# Reading a minibinder interface on SigZ

The surface this binder covers on SigZ, an RNA polymerase sigma factor from Clostridia, combines nonpolar side chains from several helices, a set of charged and polar groups, and a strand leading into a loop. The binder is a helical miniprotein of 83 residues.

Target sequence: MSASGEIASCLKTMIEHLPEKYKEAIMLTEFYELTQKELSERLGLSLSGAKSKVQRARGLLKEMLLGCCHLEFDRLGNIIEYSHKTKDCKFC

Starting binder: MKLSLEDIVSLFEEEIAKKKGGDPSEYAIDLQVFGARDILKALEEFFDNLPKEVIEEEAKEQFKERIENVKKRSKKFKKEVLN

Backbone model:
Amino acid sequence: MSASGEIASCLKTMIEHLPEKYKEAIMLTEFYELTQKELSERLGLSLSGAKSKVQRARGLLKEMLLGCCHLEFDRLGNIIEYSHKTKDCKFC
Amino acid sequence: MKLSLEDIVSLFEEEIAKKKGGDPSEYAIDLQVFGARDILKALEEFFDNLPKEVIEEEAKEQFKERIENVKKRSKKFKKEVLN
Repeated sequence: MSASGEIASCLKTMIEHLPEKYKEAIMLTEFYELTQKELSERLGLSLSGAKSKVQRARGLLKEMLLGCCHLEFDRLGNIIEYSHKTKDCKFC
Repeated sequence: MKLSLEDIVSLFEEEIAKKKGGDPSEYAIDLQVFGARDILKALEEFFDNLPKEVIEEEAKEQFKERIENVKKRSKKFKKEVLN
């Protein structure tokens, strides 16, 4: 399995571990391509409330990723280093 | 001196952190791993608004390649999550 395939599998598991409301925000905006305005309308939030929820959801994913994995990128966005920081990472 | 790709991305990260809060390095993860759609669109707009004269010639092609790489990786990740 390639490094990209391993990272994708980890991300899937990390998203599954999000509290449902943050998982919903991530899925709708990043995967189903709603704008944050469209998210606010769908969830009955203010625009600022929707932006805050998405930002918090991204923060949780970043904490999971950085706590679990070591990643390095080159200036063109290619992954040049991927490894697990700990065997206890339950997401990978 | 003209701006490299790294200069442009660094300037963008500082600017978006001023507007949205947080540390500039947090937006690097959003761009490079998640391909966060709103942040990626903002980066493309930032680049498009720079005068061509201030951009290093190689940076123009490198920017296109970086955007393509991020979108491709994001597409792969989205497929894995939705499957």

All structures and binding effects here come from computation, not from experiment. Each variant is made from the best design so far, called the reference, and compared with it. Target residues are labelled as such, and all others belong to the binder.

## 1. E13F and R66Y

E13, in helix 1, has no steady partner. R66, in helix 4, lies against target L76 and hydrogen-bonds to the backbone of target R75. How does the E13F/R66Y variant stack up against the starting design?

Result: Ahead of it in predicted binding, so it becomes the reference. F13 rests on target G77, while Y66 packs against target L76 and bonds to its backbone. D7 also gains a salt bridge to target R75. The rings may help enclose this loop, though this variant cannot separate their contributions.

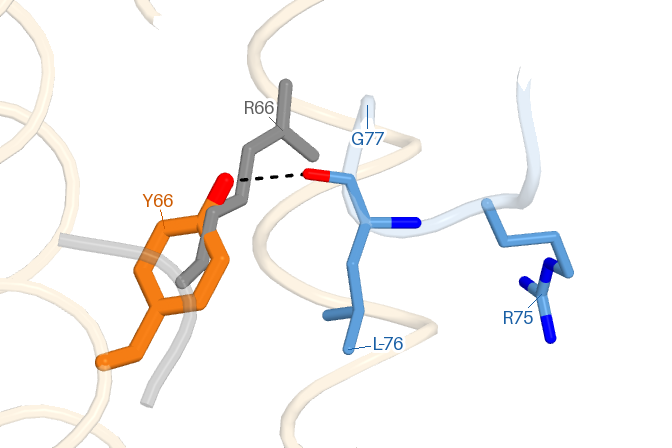
R66Y beside target R75, L76 and G77, with the old side chain gray, the new one orange and target residues blue. Dashes in these pictures mark polar contacts in a single prediction; the text follows the consensus of the predictions, so the two can differ.

## 2. V81I

V81, in helix 4, touches target A8, K12 and F31. Does V81I make the binder stick better?

Result: No, predicted binding stays roughly where it was, and the reference stands. The extra methyl group brings target L11 within reach, but L82 loses target Y32, so the effects may cancel.

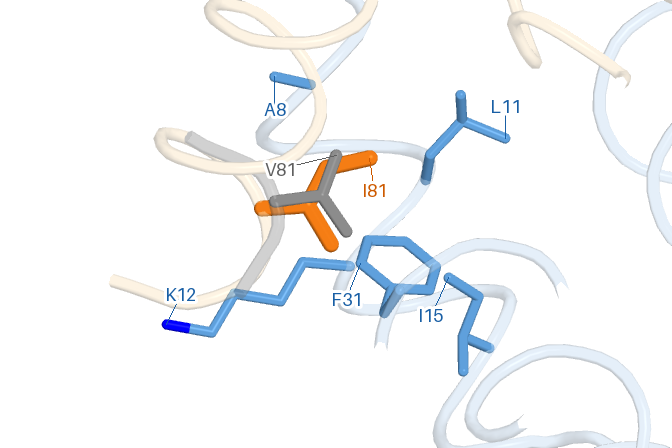
V81I among target A8, L11, K12, I15 and F31.

## 3. R37D and R73A

R37, in helix 3, hydrogen-bonds to the backbone of target T29, E33 and L34. R73, in helix 4, bonds to target N78. Do R37D and R73A make a weaker binder?

Result: No, computed binding is essentially unchanged, and neither change is kept. Both positions lose steady contact, and E6 loses its salt bridge to target R75. These polar links appear dispensable here, perhaps because water can replace them.

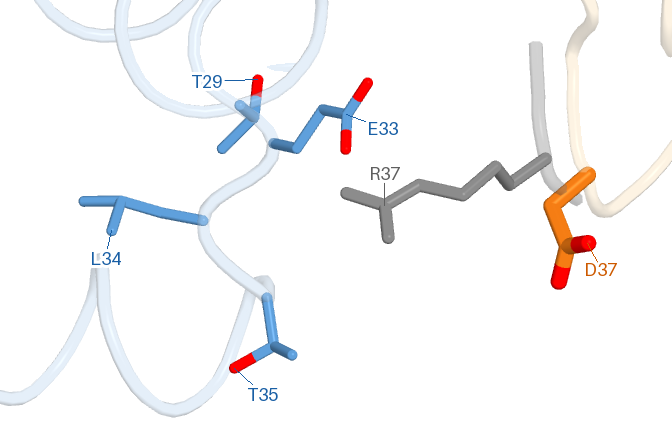
R37D near target T29, E33, L34 and T35.

## 4. I29M

I29, in helix 2, sits against target K62, L66, L71 and F73. What happens to binding with I29M?

Result: It is predicted to stay about level, so I29 remains. Methionine keeps these contacts except target L71, suggesting that either nonpolar side chain can cover this patch.

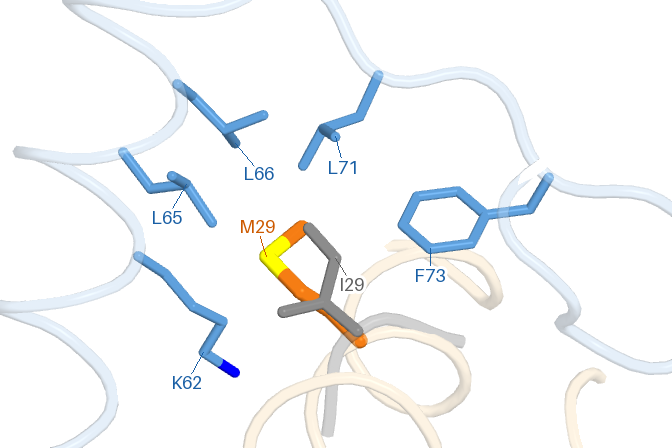
I29M with target K62, L65, L66, L71 and F73.

## 5. V9M and F77Y

V9, in helix 1, touches target L76. F77, in helix 4, covers target I7, A8 and L11. Are V9M and F77Y a gain-of-affinity pair?

Result: No, predicted affinity is about the same, and the pair is set aside. M9 still meets target L76, while Y77 keeps target A8 and L11 but loses target I7. Much of the nonpolar packing survives, which may explain the tie.

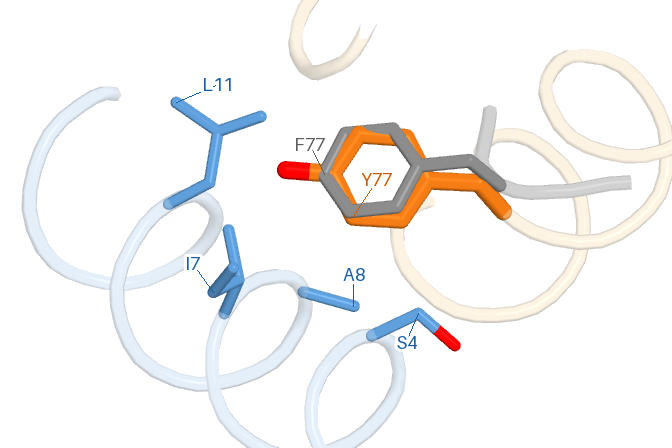
F77Y facing target S4, I7, A8 and L11.

## 6. A36S and V81I

A36, in the loop after helix 2, touches target R58, and V81 meets target A8, K12 and F31. Do A36S and V81I improve binding?

Result: Yes, in the prediction, and both enter the new reference. The S36 hydroxyl bonds to target E30, D38 gains a hydrogen bond to target Q36, and I81 adds target L11. Because V81I alone is neutral on the same background, the serine probably drives the gain.

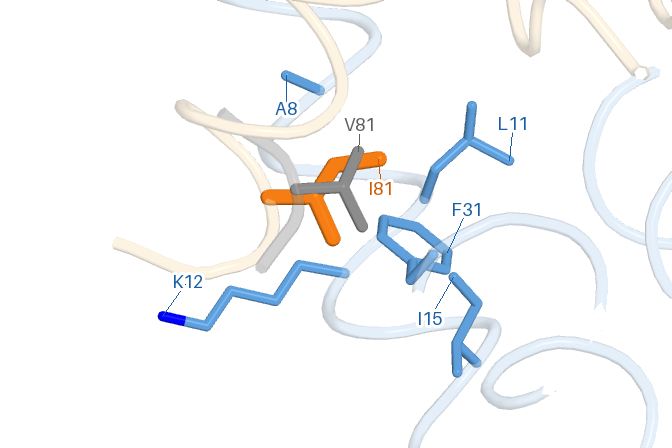
V81I, one change of this pair, beside target A8, L11, K12, I15 and F31.

## 7. E6Y and R37K

E6, in helix 1, touches target L76 and forms a salt bridge with target R75. R37 bonds to the backbone of target E33. How does E6Y/R37K compare with the reference?

Result: Far behind it in predicted binding. Y6 keeps the packing without the charge pairing, and K37 has no steady partner. Variant 3 tolerates similar losses, so these contacts do not explain the drop. Tyrosine's bulk is a possible cause, but it is not tested alone.

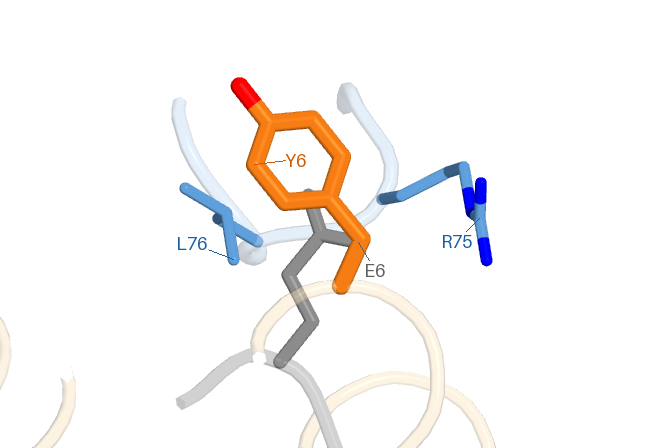
E6Y next to target R75 and L76.

## 8. F34Y

F34, in helix 2, nestles against target L11, E30 and L61. Does F34Y give the binder a better grip?

Result: No, modelled binding is much worse. Y34 bonds to the backbone of target K62, but E26 loses its backbone hydrogen bond to that residue and I29 loses its packing there. Making room for the hydroxyl may displace helix 2, costing more than the new bond returns.

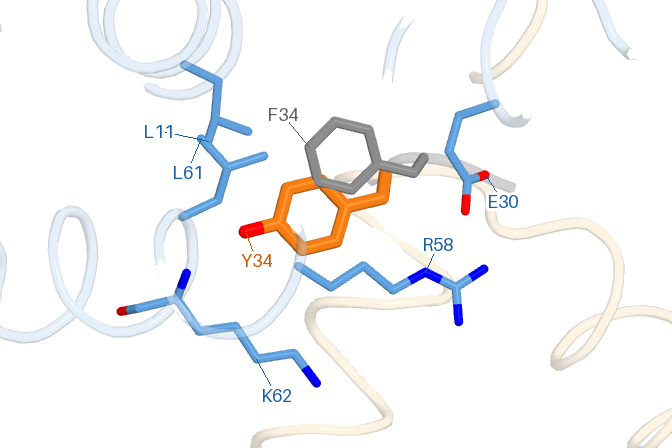
F34Y amid target L11, E30, R58, L61 and K62.

## 9. A28I and E80L

A28, in helix 2, lies against target F73 and G77. E80, in helix 4, only grazes target S4, G5 and A8. Do A28I and E80L weaken the binder?

Result: Yes, it is predicted to be far weaker. I28 keeps alanine's partners and L80 meets target A8, but F13 loses target G77 and E26 loses target K62. The branched isoleucine may crowd the target loop, although E80L could share the blame.

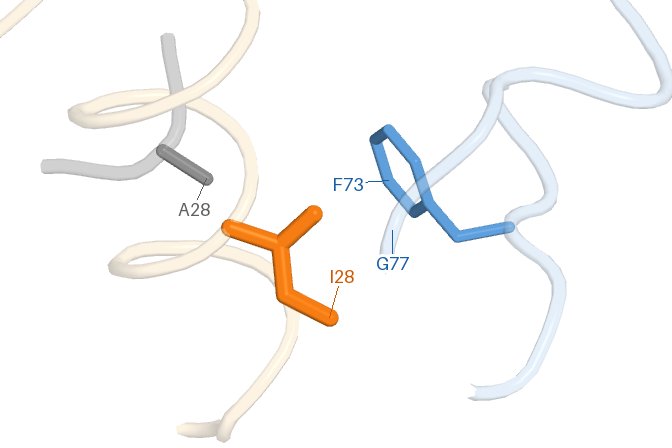
A28I against target F73 and G77.

## 10. S36R and D38Q

S36 bonds to target E30. D38, in helix 3, bonds to target Q36 and pairs with the charge of target R58. What happens when the binder carries S36R and D38Q?

Result: Binding is expected to deteriorate sharply. R36 puts a positive charge beside target R58, and Q38 holds no steady contact. Together, the changes likely replace attraction with repulsion.

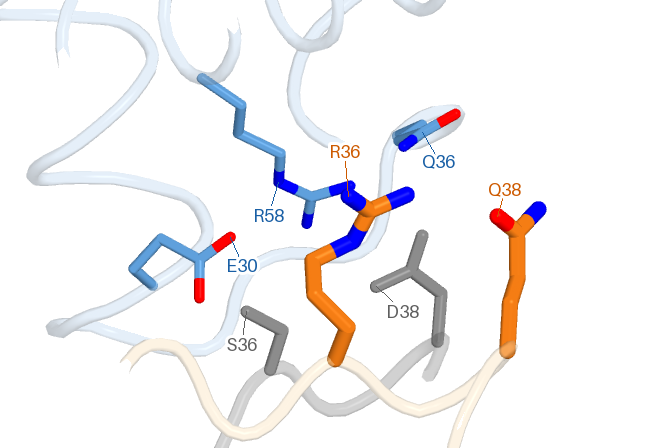
S36R and D38Q with target E30, Q36 and R58.

## 11. D7V

D7, in helix 1, forms a salt bridge with target R75. Is D7V a gain-of-affinity substitution?

Result: No, it greatly reduces predicted affinity. Valine merely brushes target R75, and E6 stops packing against that arginine. The aspartate's charge probably helps hold helix 1 to the target loop.

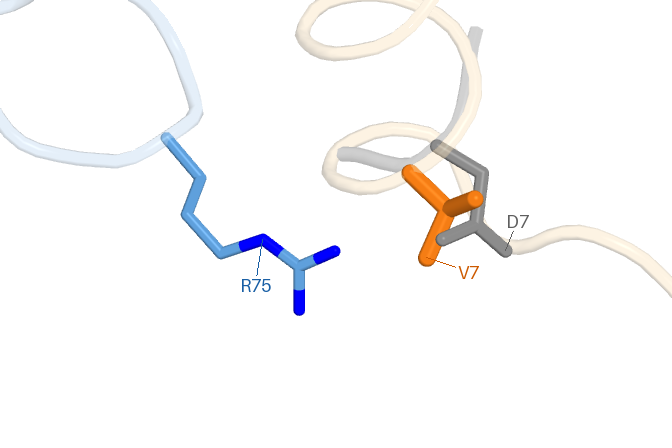
D7V beside target R75.

## 12. F13Y and Q32N

F13 covers target L76 and G77. Q32, in helix 2, touches target G77 and bonds to target N78 and the backbone of target L76. Do F13Y and Q32N improve binding?

Result: No, they make computed binding worse. Y13 trades its packing for a bond to the backbone of target L76. N32 bonds to the backbone of target G77 in place of glutamine's partners. Either lost ring packing or the shorter amide could be responsible.

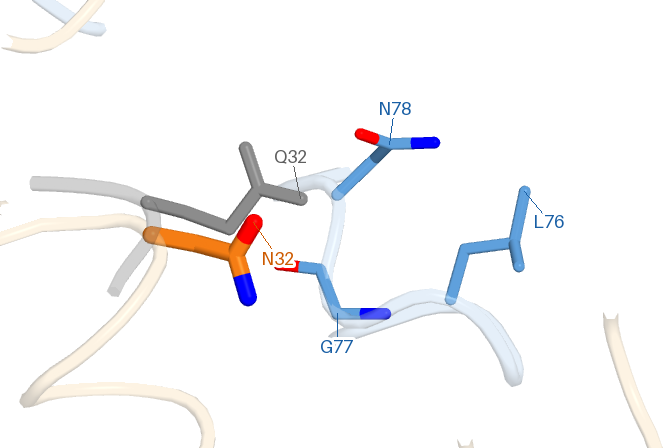
Q32N along target L76, G77 and N78.

## 13. K20R and D30E

K20, in helix 1, lightly touches target Q55. D30, in helix 2, forms a salt bridge with target K62. Where does K20R/D30E stand against the reference?

Result: Far behind in modelled binding, although both charges are preserved. R20 has no steady partner. E30 on the binder keeps the bridge, but target K62 loses its backbone bond with E26 and its packing with I29. The longer acid may reposition that lysine, though neither change is isolated.

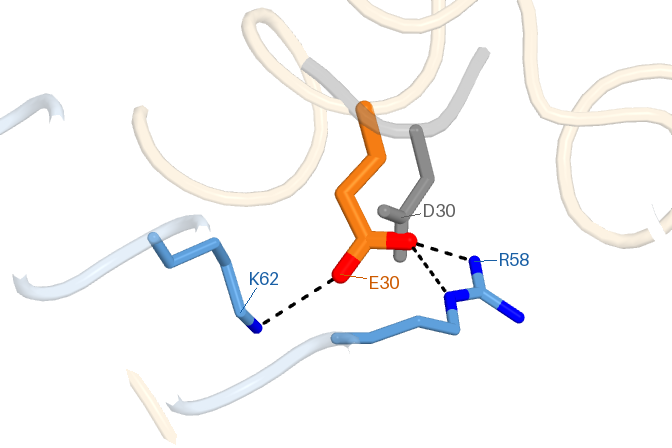
D30E near target R58 and K62.

## 14. V9Q and F34V

V9 touches target L76, and F34 meets target L11, E30 and L61. Do V9Q and F34V make the binder stick better?

Result: No, predicted binding is much worse. The binder cannot be placed reliably, so the new contacts are unknown. A polar amide beside leucine and the removal of a large ring could each undermine nonpolar packing.

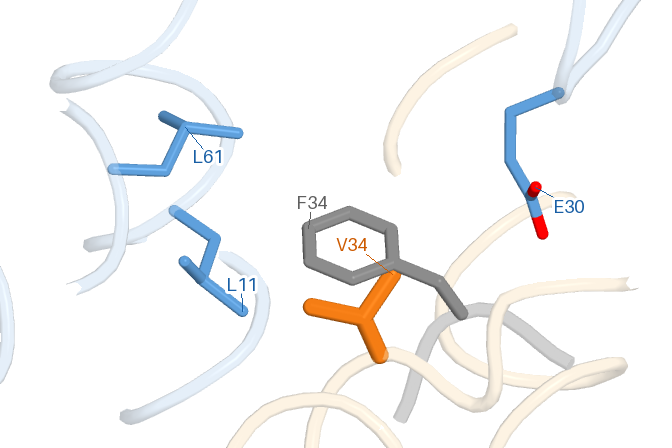
F34V with target L11, E30 and L61.

## 15. R73Y

In this reference, R73 only skims target N78. Does R73Y make a weaker binder?

Result: Yes, the prediction is weaker binding. Y73 just reaches target S4, while E26 loses its backbone bond to target K62 and F34 loses target E30. Since alanine is tolerated in variant 3, an awkwardly placed ring seems a likelier cause than the missing arginine.

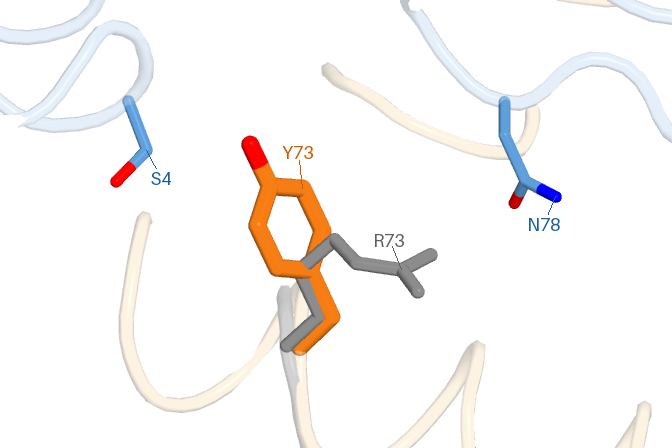
R73Y with target S4 and N78.

## 16. F13E

F13 lies over target L76 and G77. What happens to binding when F13E restores the starting residue?

Result: Predicted binding deteriorates steeply. Glutamate finds no steady partner, L5 and V9 lose target L76, and D7 loses its bridge to target R75. This single change suggests that the phenyl ring anchors helix 1 on the loop.

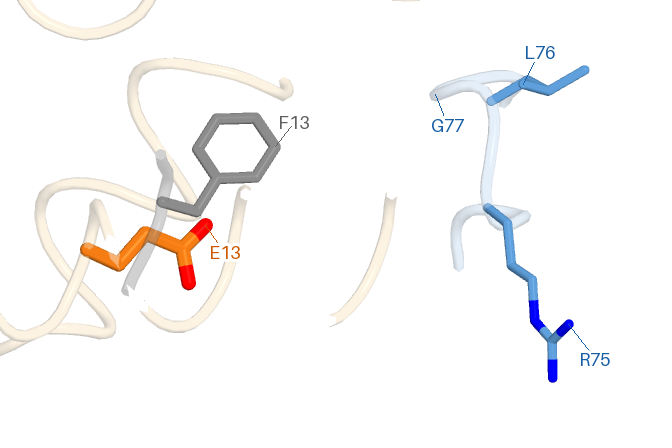
F13E near target R75, L76 and G77.

## 17. Q32N and L82F

Q32 bonds to target N78 and the backbone of target L76. L82, at the end of helix 4, touches target F31. Do Q32N and L82F bring a gain in affinity?

Result: No, they reduce predicted affinity. F82 spreads across target I15, M27, E30 and F31, but S36 loses its bond to target E30. N32 again switches to the backbone of target G77. Q32N also appears in variant 12, which makes it a suspect without isolating its effect.

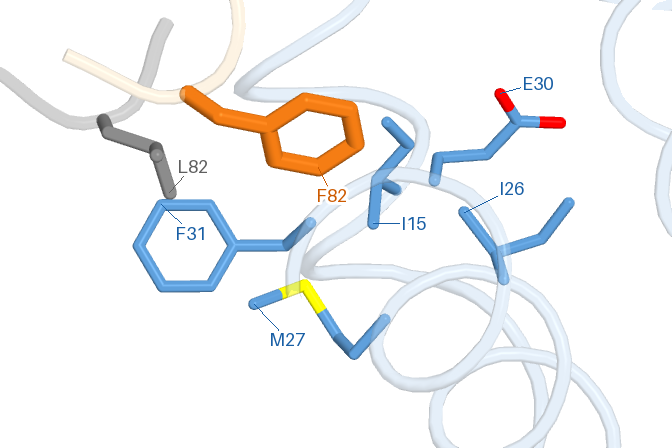
L82F among target I15, I26, M27, E30 and F31.

## 18. V33L

V33, in helix 2, makes only glancing contact with target L11 and I79. Does V33L improve binding?

Result: Yes, predicted binding improves, and this variant becomes the reference. L33 settles against target I79, probably because its longer nonpolar side chain spans a gap that valine leaves open.

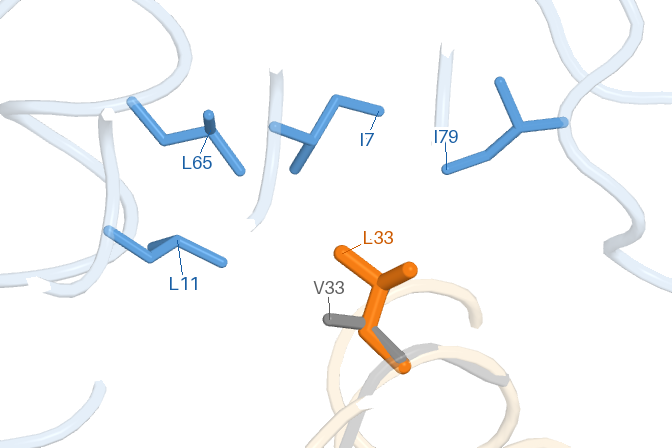
V33L with target I7, L11, L65 and I79.

## What the predictions favor

The best design overall carries E13F, V33L, A36S, R66Y and V81I, and its predicted binding is far better than that of the start.

Final binder: MKLSLEDIVSLFFEEIAKKKGGDPSEYAIDLQLFGSRDILKALEEFFDNLPKEVIEEEAKEQFKEYIENVKKRSKKFKKEILN

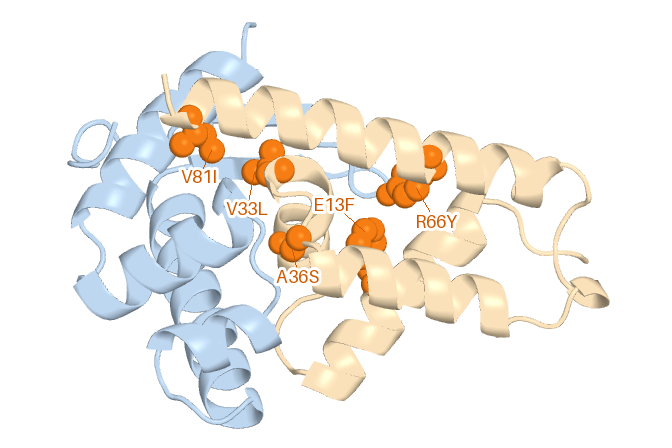
The final complex, with the target pale blue, the binder pale orange and side chains that differ from the start as orange spheres.

Around target R75 to N78, the predictions favor nonpolar cover with well-placed polar partners. Single changes support phenylalanine at binder position 13 and aspartate at 7. Tyrosine at 66, glutamine at 32, glutamate at 6 and a small residue at 28 have support only from paired changes.

Along binder helix 2, they favor nonpolar side chains that fit closely: leucine at 33, phenylalanine at 34, and isoleucine or methionine at 29. Helix 4 appears to accept phenylalanine or tyrosine at 77 and valine or isoleucine at 81. Near target E30 and R58, the favored binder residues are serine at 36 and aspartate at 38, while the aspartate at 30 pairs with target K62.

The predictions argue against tyrosine at binder positions 34 and 73, glutamate at 13 and valine at 7. Less directly, they also discourage a positive charge beside target R58, extra bulk against target G77, and changes in side-chain length at binder positions 30 and 32.